User: What chemical problem does this site on the DUF721 domain-containing protein from Thermodesulfobacterium pose for a nanobody?

Target: MFSFKEILKELNLPPEVKKSIIALELAQKNWEKVIHPDFFKKTKPYSFNHGTLVIEVPNHYYLQILSSQALEILERLESFAPSDLKPLFKNLKFIINPSLEKET

Starting nanobody: QVQLQESGGGLVQAGGSLRLSCAVSGITVSTSNMYWYRQAPGKQRELVAIIIKTGFIYYADSAKGRFTISRDNTKNTVYLQMDNLKPEDTAVYYCNAQYGGTHYWGQGTQVTVSS

The predicted pose of the binder on its target:
């Protein structure tokens, strides 16, 4: 069974794209550990570029709450980063996607 | 003998939708890393989307939110659903399969988005 890191080695992609794939996979895989249990079901990592993870939230209430927790969220994300990629998660950005309100 | 055949391209007005298909023979899509690339005239080929053999999906920024990659393992086919198309999406779209360290390319399908 190939690890995700081994699969990424075989991909013929620019290093920056591979870093984005690593960051997104780490965030998605560990999302329940990164985001408080009351909020993780209606939020998701959306994109990653140059140290910034963009997070989709359903409304302004979620945006306000998660923004207030930004340092803790970054610390949890960074705890999953491989040591050779640290610092990987440097900043957060939030975008509103109202369709997430309807998730079941 | 590995073959990839793209289809579903064509001419569409801005705001429209197209669904590209990549029919694969000779290898299994579910055990391969599957890519969509595009190349506009005079530009370098650029990544659009990947579905890795684990099922993990990644989109380039230009595709995020508008394009959806998927696969149908029973038909051994990969798809790219393209919505809200813009003139800058005009390009030849290529399917690529990576299996056993080797990349296999299709011949491409033209997508033209008129303003």
């Amino acid at each position: 069974m190939f690890s995700f890191k081994e699969i990424l080695k075989e991909l013929n992609l620019p290093p920056e794209v591979k870093k984005s794939i690593i960051a997104l996979e780490l965030a998605q895989k560990n999302w329940e550990k990164v985001i408080h249990p009351d909020f993780f079901k209606k939020t998701k990592p959306y994109s990653f570029n140059h140290g910034t993870l963009v997070i989709e939230v359903p409304n302004h209430y979620y945006l306000q709450i998660l923004s207030s927790q930004a340092l803790e969220i970054l610390e949890r994300l960074e705890s999953f980063a491989p040591s050779d990629l640290k610092p990987l998660f440097k900043n957060l950005k939030f975008i509103i996607n109202p369709s997430l309100e309807k998730e079941t | 003998q590995v073959q990839l055949q793209e289809s579903g391209g064509g001419l569409v007005q801005a705001g429209g939708s197209l669904r590209l298909s990549c029919a694969v023979s000779g290898i299994t899509v579910s055990t391969s890393n599957m890519y969509w690339y595009r190349q506009a005239p005079g530009k370098q080929r650029e990544l659009v989307a990947i579905i890795i053999k684990t099922g993990f999906i990644y989109y380039a920024d230009s595709a995020k939110g508008r394009f959806t990659i998927s696969r149908d393992n029973t038909k051994n086919t990969v798809y790219l659903q393209m919505d809200n198309l813009k003139p800058e999406d005009t390009a030849v779209y290529y399917c690529n399969a990576q299996y056993g360290g080797t990349h296999y390319w299709g011949q491409g399908t033209q997508v033209t988005v008129s303003s």

Advisor: The site is largely hydrocarbon: target Phe4, Ile7, Val17, Ile21 and Leu24 on helices, and Leu11 and Leu13 on a loop. A binder must cover these while accommodating polar neighbors such as Ser20 and Glu25. All structures and binding effects here come from computation rather than measurement. Numbering is sequential along each chain, not by an antibody scheme.

User: The first step substitutes binder Ser32 to Asn, Ile52 to Leu and Ile57 to Arg. Only Ile52, in CDR2, steadily touches the target, at Phe4. True or false: binding weakens.

Advisor: False; predicted binding is about the same, so the starting design stays. Leu52 meets target Ile7 instead, and binder Ile50 loses target Leu13. Asn32 and Arg57 make no lasting contact, which may explain their tolerance.

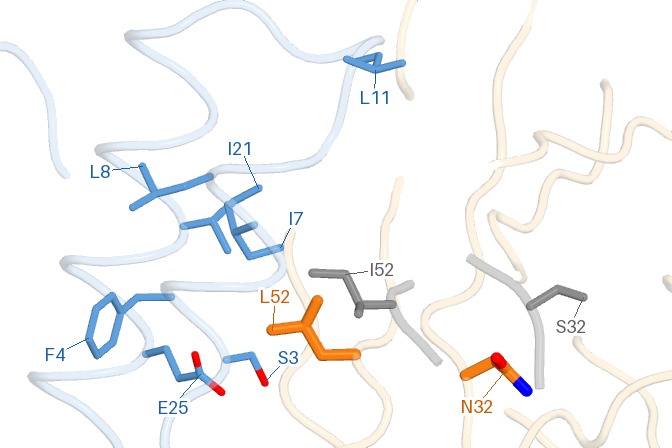
Ile52 to Leu and Ser32 to Asn near target Phe4 and Ile7, with old side chains gray, new ones orange and target residues blue. Here and below, any dashes link polar atoms that lie close in one sampled model; the discussion ignores those that don't recur across predictions.

User: Next, in CDR2, come Ile50 to Leu, Phe56 to Leu and Tyr58 to Arg. Ile50 touches target Leu13; the two rings cover target Phe4 and the helix from Val17 to Gln28. Is the complex more or less stable?

Advisor: Much less stable, in prediction, with no reliable pose. Removing both rings probably uncovers hydrophobic surface, though no substitution is isolated.

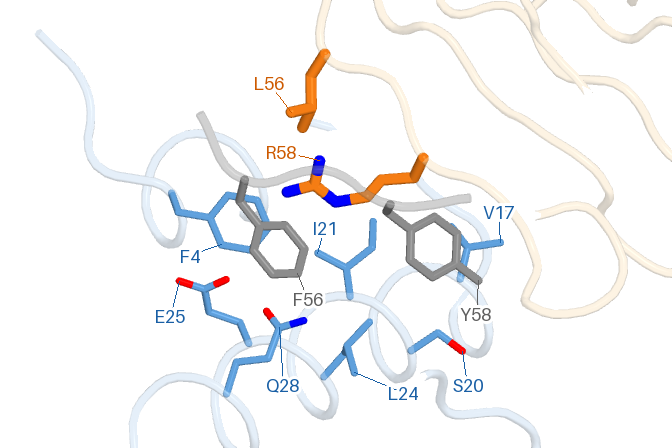
Tyr58 to Arg and Phe56 to Leu beside target Phe4, Val17, Ile21 and Leu24.

User: Does Ile52 to Asn alone, at the contact with target Phe4, push affinity up or down?

Advisor: Down, by prediction, and the pose becomes uncertain. An amide may replace that hydrocarbon contact poorly in this setting.

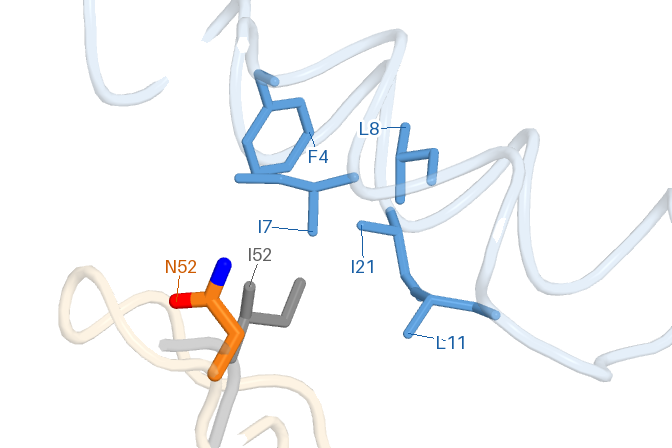
Ile52 to Asn, overlaid on the earlier pose, near target Phe4 and Ile7.

User: Take Asn33 to Gly, Ile52 to Met and His103 to Leu. Asn33, in CDR1, touches target Leu11, Ile52 meets target Phe4, and His103, in CDR3, grazes target Asn12. True or false: binding weakens.

Advisor: True; predicted binding is far weaker, without a dependable pose. Glycine removes a contacting side chain and may loosen CDR1, but any of the three could be responsible.

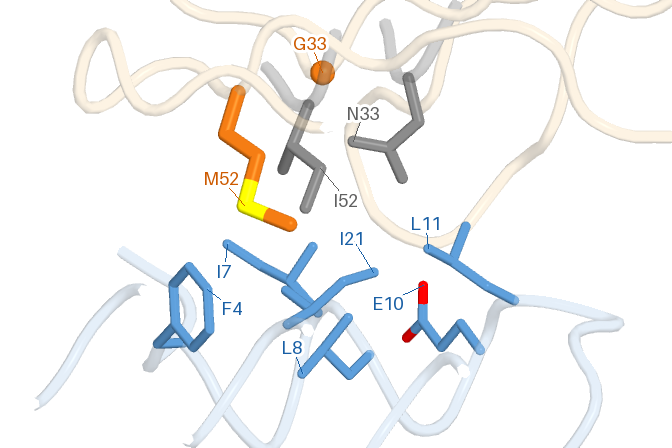
Ile52 to Met and Asn33 to Gly near target Phe4, Ile7 and Leu11.

User: Would Asn33 to Glu, Tyr58 to Trp and His103 to Gln make the complex more or less stable? Tyr58 lies against target Val17, Ser20, Ile21 and Leu24; the others touch target Leu11 and, faintly, Asn12.

Advisor: More stable, as modelled, making this the best design so far. Trp58 gives up Leu24 but hydrogen-bonds to Ser20. Glu33 and Gln103 keep the old contacts, while binder Lys53 loses its salt bridge to target Glu10. An indole offers both a broad face and a hydrogen-bond donor, which may suit this helix, though the credit cannot be divided.

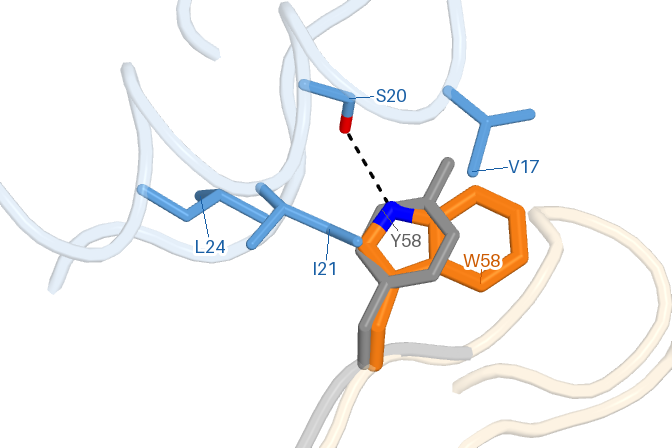
Tyr58 to Trp against target Val17, Ser20, Ile21 and Leu24.

User: Gln98, in CDR3, touches target Leu11 and hydrogen-bonds to the target backbone at Glu10 and Asn12. What is your opinion of Gln98 to Ile: affinity up or down?

Advisor: Up, in prediction, and it is carried forward. Ile98 rests against target Ile7 and Leu11. Neighbors adjust, with binder Ile50 moving from target Leu13 to Phe4 and binder Tyr35 reaching Leu11. Burying hydrocarbon apparently outweighs the lost hydrogen bonds.

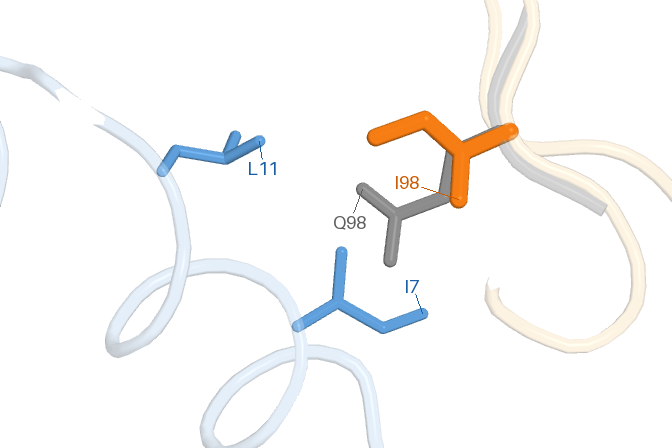
Gln98 to Ile beside target Ile7 and Leu11, with the old binder overlaid on the new pose.

User: Now Ile52 to Leu, Trp58 to Tyr and Ile98 to Gln, at the contacts with target Phe4, the Ser20 helix and Ile7/Leu11. True or false: this binds less well than the best design so far.

Advisor: True, far less well by prediction. Leu52 keeps Phe4, but Tyr58 lacks the Ser20 hydrogen bond, and Gln98 trades Ile7 for a backbone hydrogen bond. Binder Ile50 also loses target Phe4 and Ile21. The two reversions are the likelier cause.

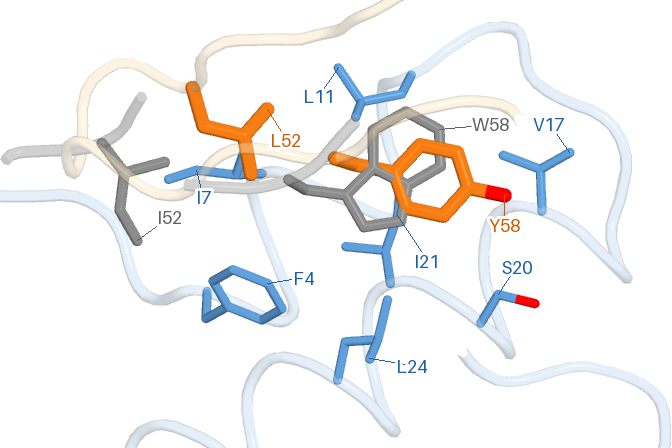
Trp58 to Tyr and Ile52 to Leu near target Phe4, Ser20 and Ile21.

User: Consider Tyr35 to Phe, Phe56 to Ile and Gly100 to Ala. Tyr35, in CDR1, touches target Leu11; Phe56 covers target Phe4, Leu24, Glu25 and Gln28; Gly100 brushes target Phe2. More or less stable?

Advisor: Much less stable, as computed, with no settled pose. Isoleucine may not span what the ring at 56 covers, but the other substitutions confound this.

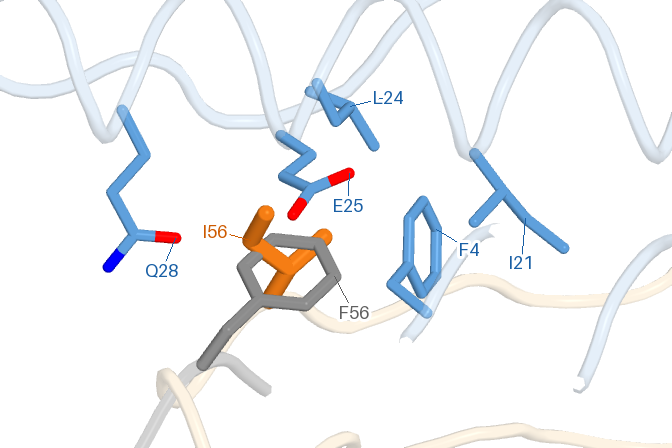
Phe56 to Ile among target Phe4, Ile21, Leu24, Glu25 and Gln28.

User: Gly101, in CDR3, only skims target Phe2. Does Gly101 to Gln move affinity up or down?

Advisor: Sharply down, in prediction, and the pose is unreliable. So slight a contact doesn't explain that.

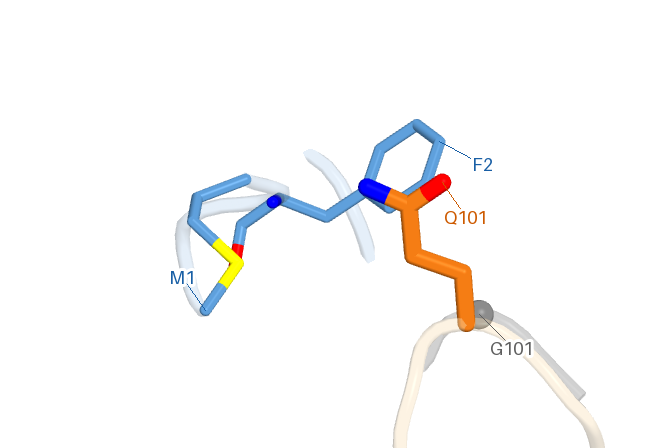
Gly101 to Gln, overlaid on the earlier pose, near target Met1 and Phe2.

User: True or false: Tyr35 to Phe alone, against target Leu11, weakens binding.

Advisor: True; predicted binding falls steeply, leaving no trustworthy pose. Only a hydroxyl goes, and it has no evident hydrogen bond to the target, so the cause is unclear.

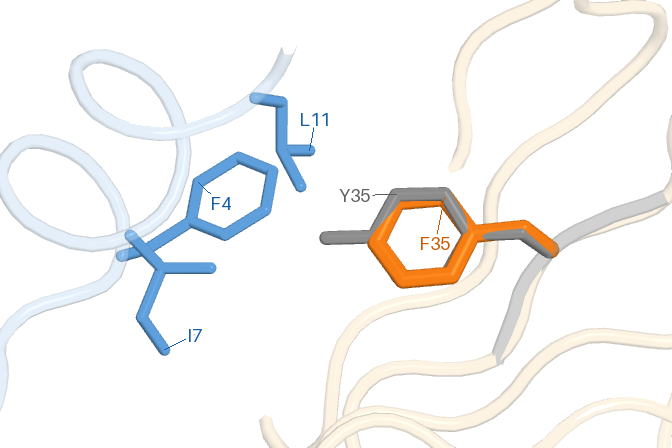
Tyr35 to Phe, overlaid on the earlier pose, near target Phe4, Ile7 and Leu11.

User: With Ile52 to Leu, Phe56 to Met and Trp58 to Leu, all facing target Phe4 or the Val17 to Gln28 helix, is the complex more or less stable?

Advisor: Far less stable, as modelled, with placement uncertain. All three stay hydrophobic, suggesting that hydrophobicity without the rings' breadth is insufficient.

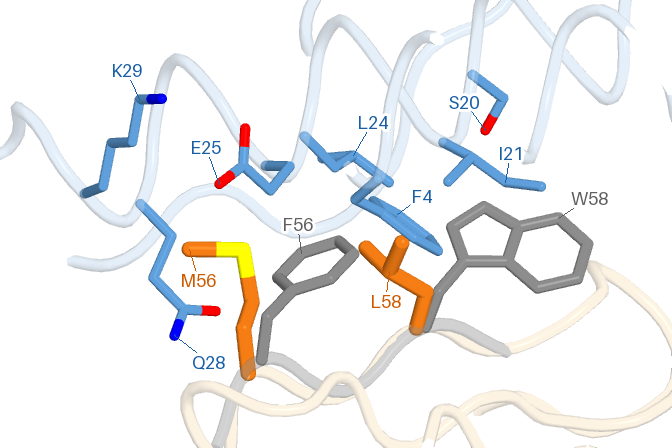
Trp58 to Leu and Phe56 to Met, overlaid on the earlier pose, beside target Phe4, Ser20, Ile21 and Leu24.

User: Ile52 still touches target Phe4. On the best design so far, does Ile52 to Asn push affinity up or down?

Advisor: Far down, by prediction, with no convincing pose. With these neighbors, the hydrocarbon contact again seems hard to replace.

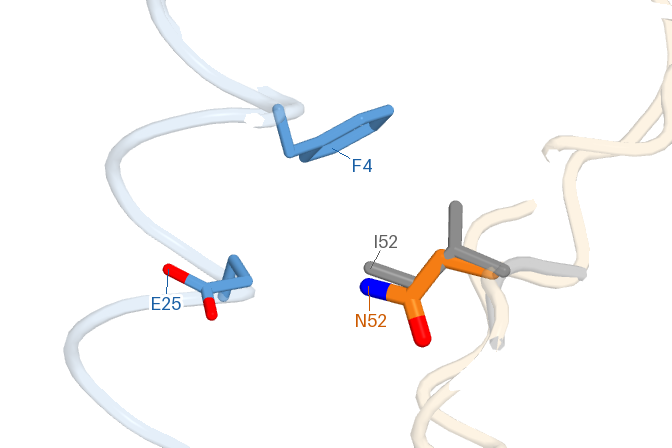
Ile52 to Asn, overlaid on the earlier pose, near target Phe4 and Glu25.

User: Trp58 covers target Val17 and Ile21 and hydrogen-bonds to Ser20. True or false: Trp58 to Val weakens binding.

Advisor: True; predicted binding is far weaker and the pose unresolved. Valine is probably too short to cover that helix face, and its side chain cannot hydrogen-bond.

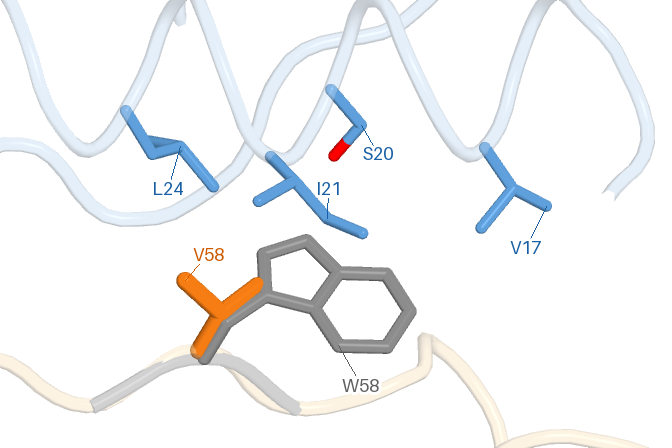
Trp58 to Val, overlaid on the earlier pose, facing target Val17, Ser20, Ile21 and Leu24.

User: Suppose Tyr35 to Phe, Ile52 to Asn and Tyr99 to Arg go in together. The first two touch target Leu11 and Phe4; Tyr99, in CDR3, has no steady contact. More or less stable?

Advisor: More stable, in prediction, so this becomes the best design so far. Phe35 and Asn52 keep those contacts, and Arg99 makes no lasting one. Binder Glu33 gains target Ile7, and binder Phe56 gains target Ile21. Phe35 and Asn52 each fare badly alone, so their effects seem to depend on context; the contacts don't reveal why the trio works.

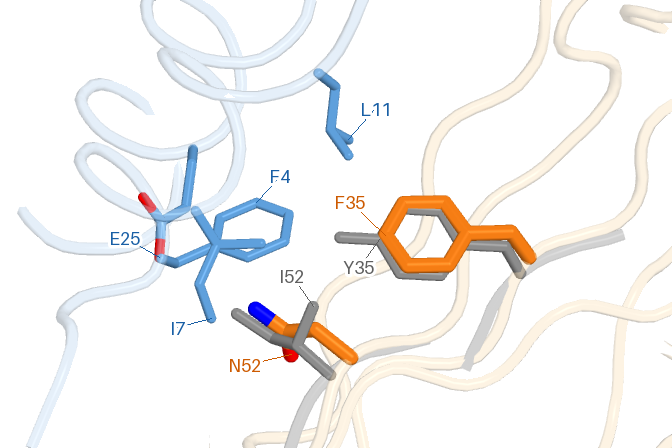
Tyr35 to Phe and Ile52 to Asn near target Phe4, Ile7, Leu11 and Glu25.

User: What about Ile57 to Gln, Gly101 to Gln and Thr102 to Val? Ile57 grazes target Leu24 and Gln28, and the others lack steady contacts. Up or down?

Advisor: Neither direction, the predictions suggest, so nothing is kept. Gln57 still grazes the same residues, Gln101 reaches target Phe2, and Val102 stays clear. These positions appear peripheral here.

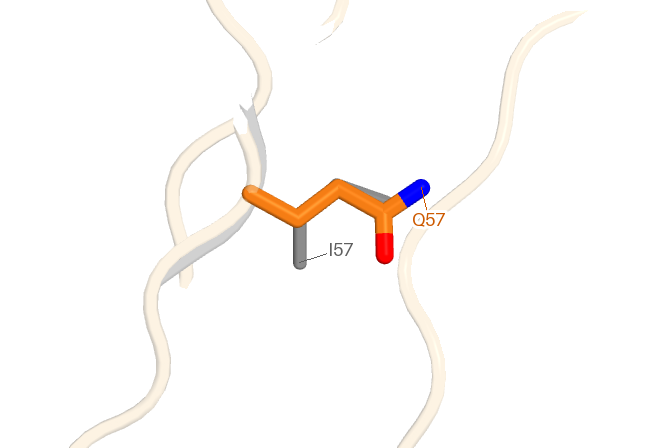
Ile57 to Gln, with no target residue close enough to be drawn.

User: True or false: Gly101 to Gln alone, where the glycine now has no steady contact, weakens binding.

Advisor: False; predicted binding is about equal, and it is not kept. Gln101 touches target Phe2 without evident benefit. Its earlier cost apparently depends on the surrounding sequence.

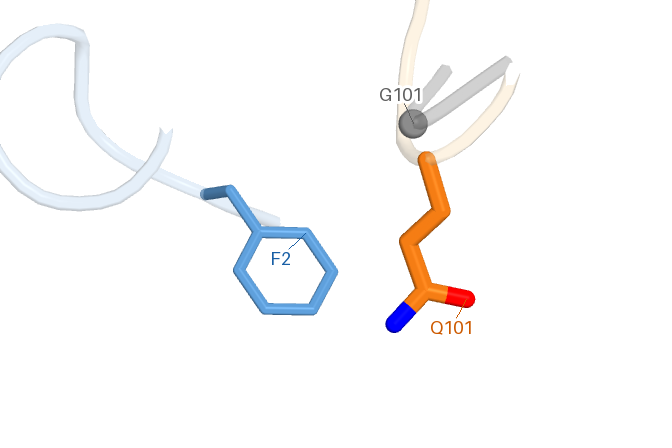
Gly101 to Gln beside target Phe2.

User: Which design is best overall, and what does this target want?

Advisor: The one adding Phe35, Asn52 and Arg99 to Glu33, Trp58, Ile98 and Gln103. It is predicted to bind far better than the starting nanobody, with a confidently modelled interface.

Final nanobody: QVQLQESGGGLVQAGGSLRLSCAVSGITVSTSEMFWYRQAPGKQRELVAIINKTGFIWYADSAKGRFTISRDNTKNTVYLQMDNLKPEDTAVYYCNAIRGGTQYWGQGTQVTVSS

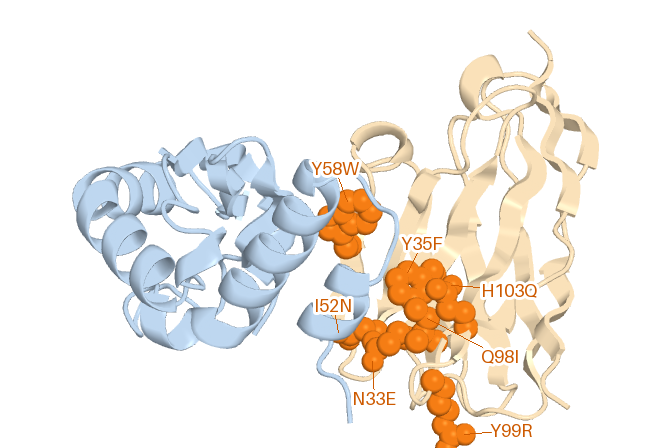
The final complex, target pale blue and binder pale orange, with side chains that differ from the start as orange spheres.

The predictions favor broad aromatic side chains in CDR2: Phe56 over target Phe4, Ile21 and Leu24, and Trp58 over target Val17 and Ile21, hydrogen-bonding to Ser20. They favor hydrophobic Ile98 against target Ile7 and Leu11. Binder Phe35, Leu47 and Ile50 extend the nonpolar cover, while framework Asp61 and Lys64 hydrogen-bond to target Asn49 and the Tyr46 backbone, though those bonds go untested.

The predictions argue against returning to glutamine at 98 or losing the rings at 56 and 58, although 56 only ever changes alongside other positions. They also argue against adopting Phe35 or Asn52 singly, since these are favored only together with Arg99.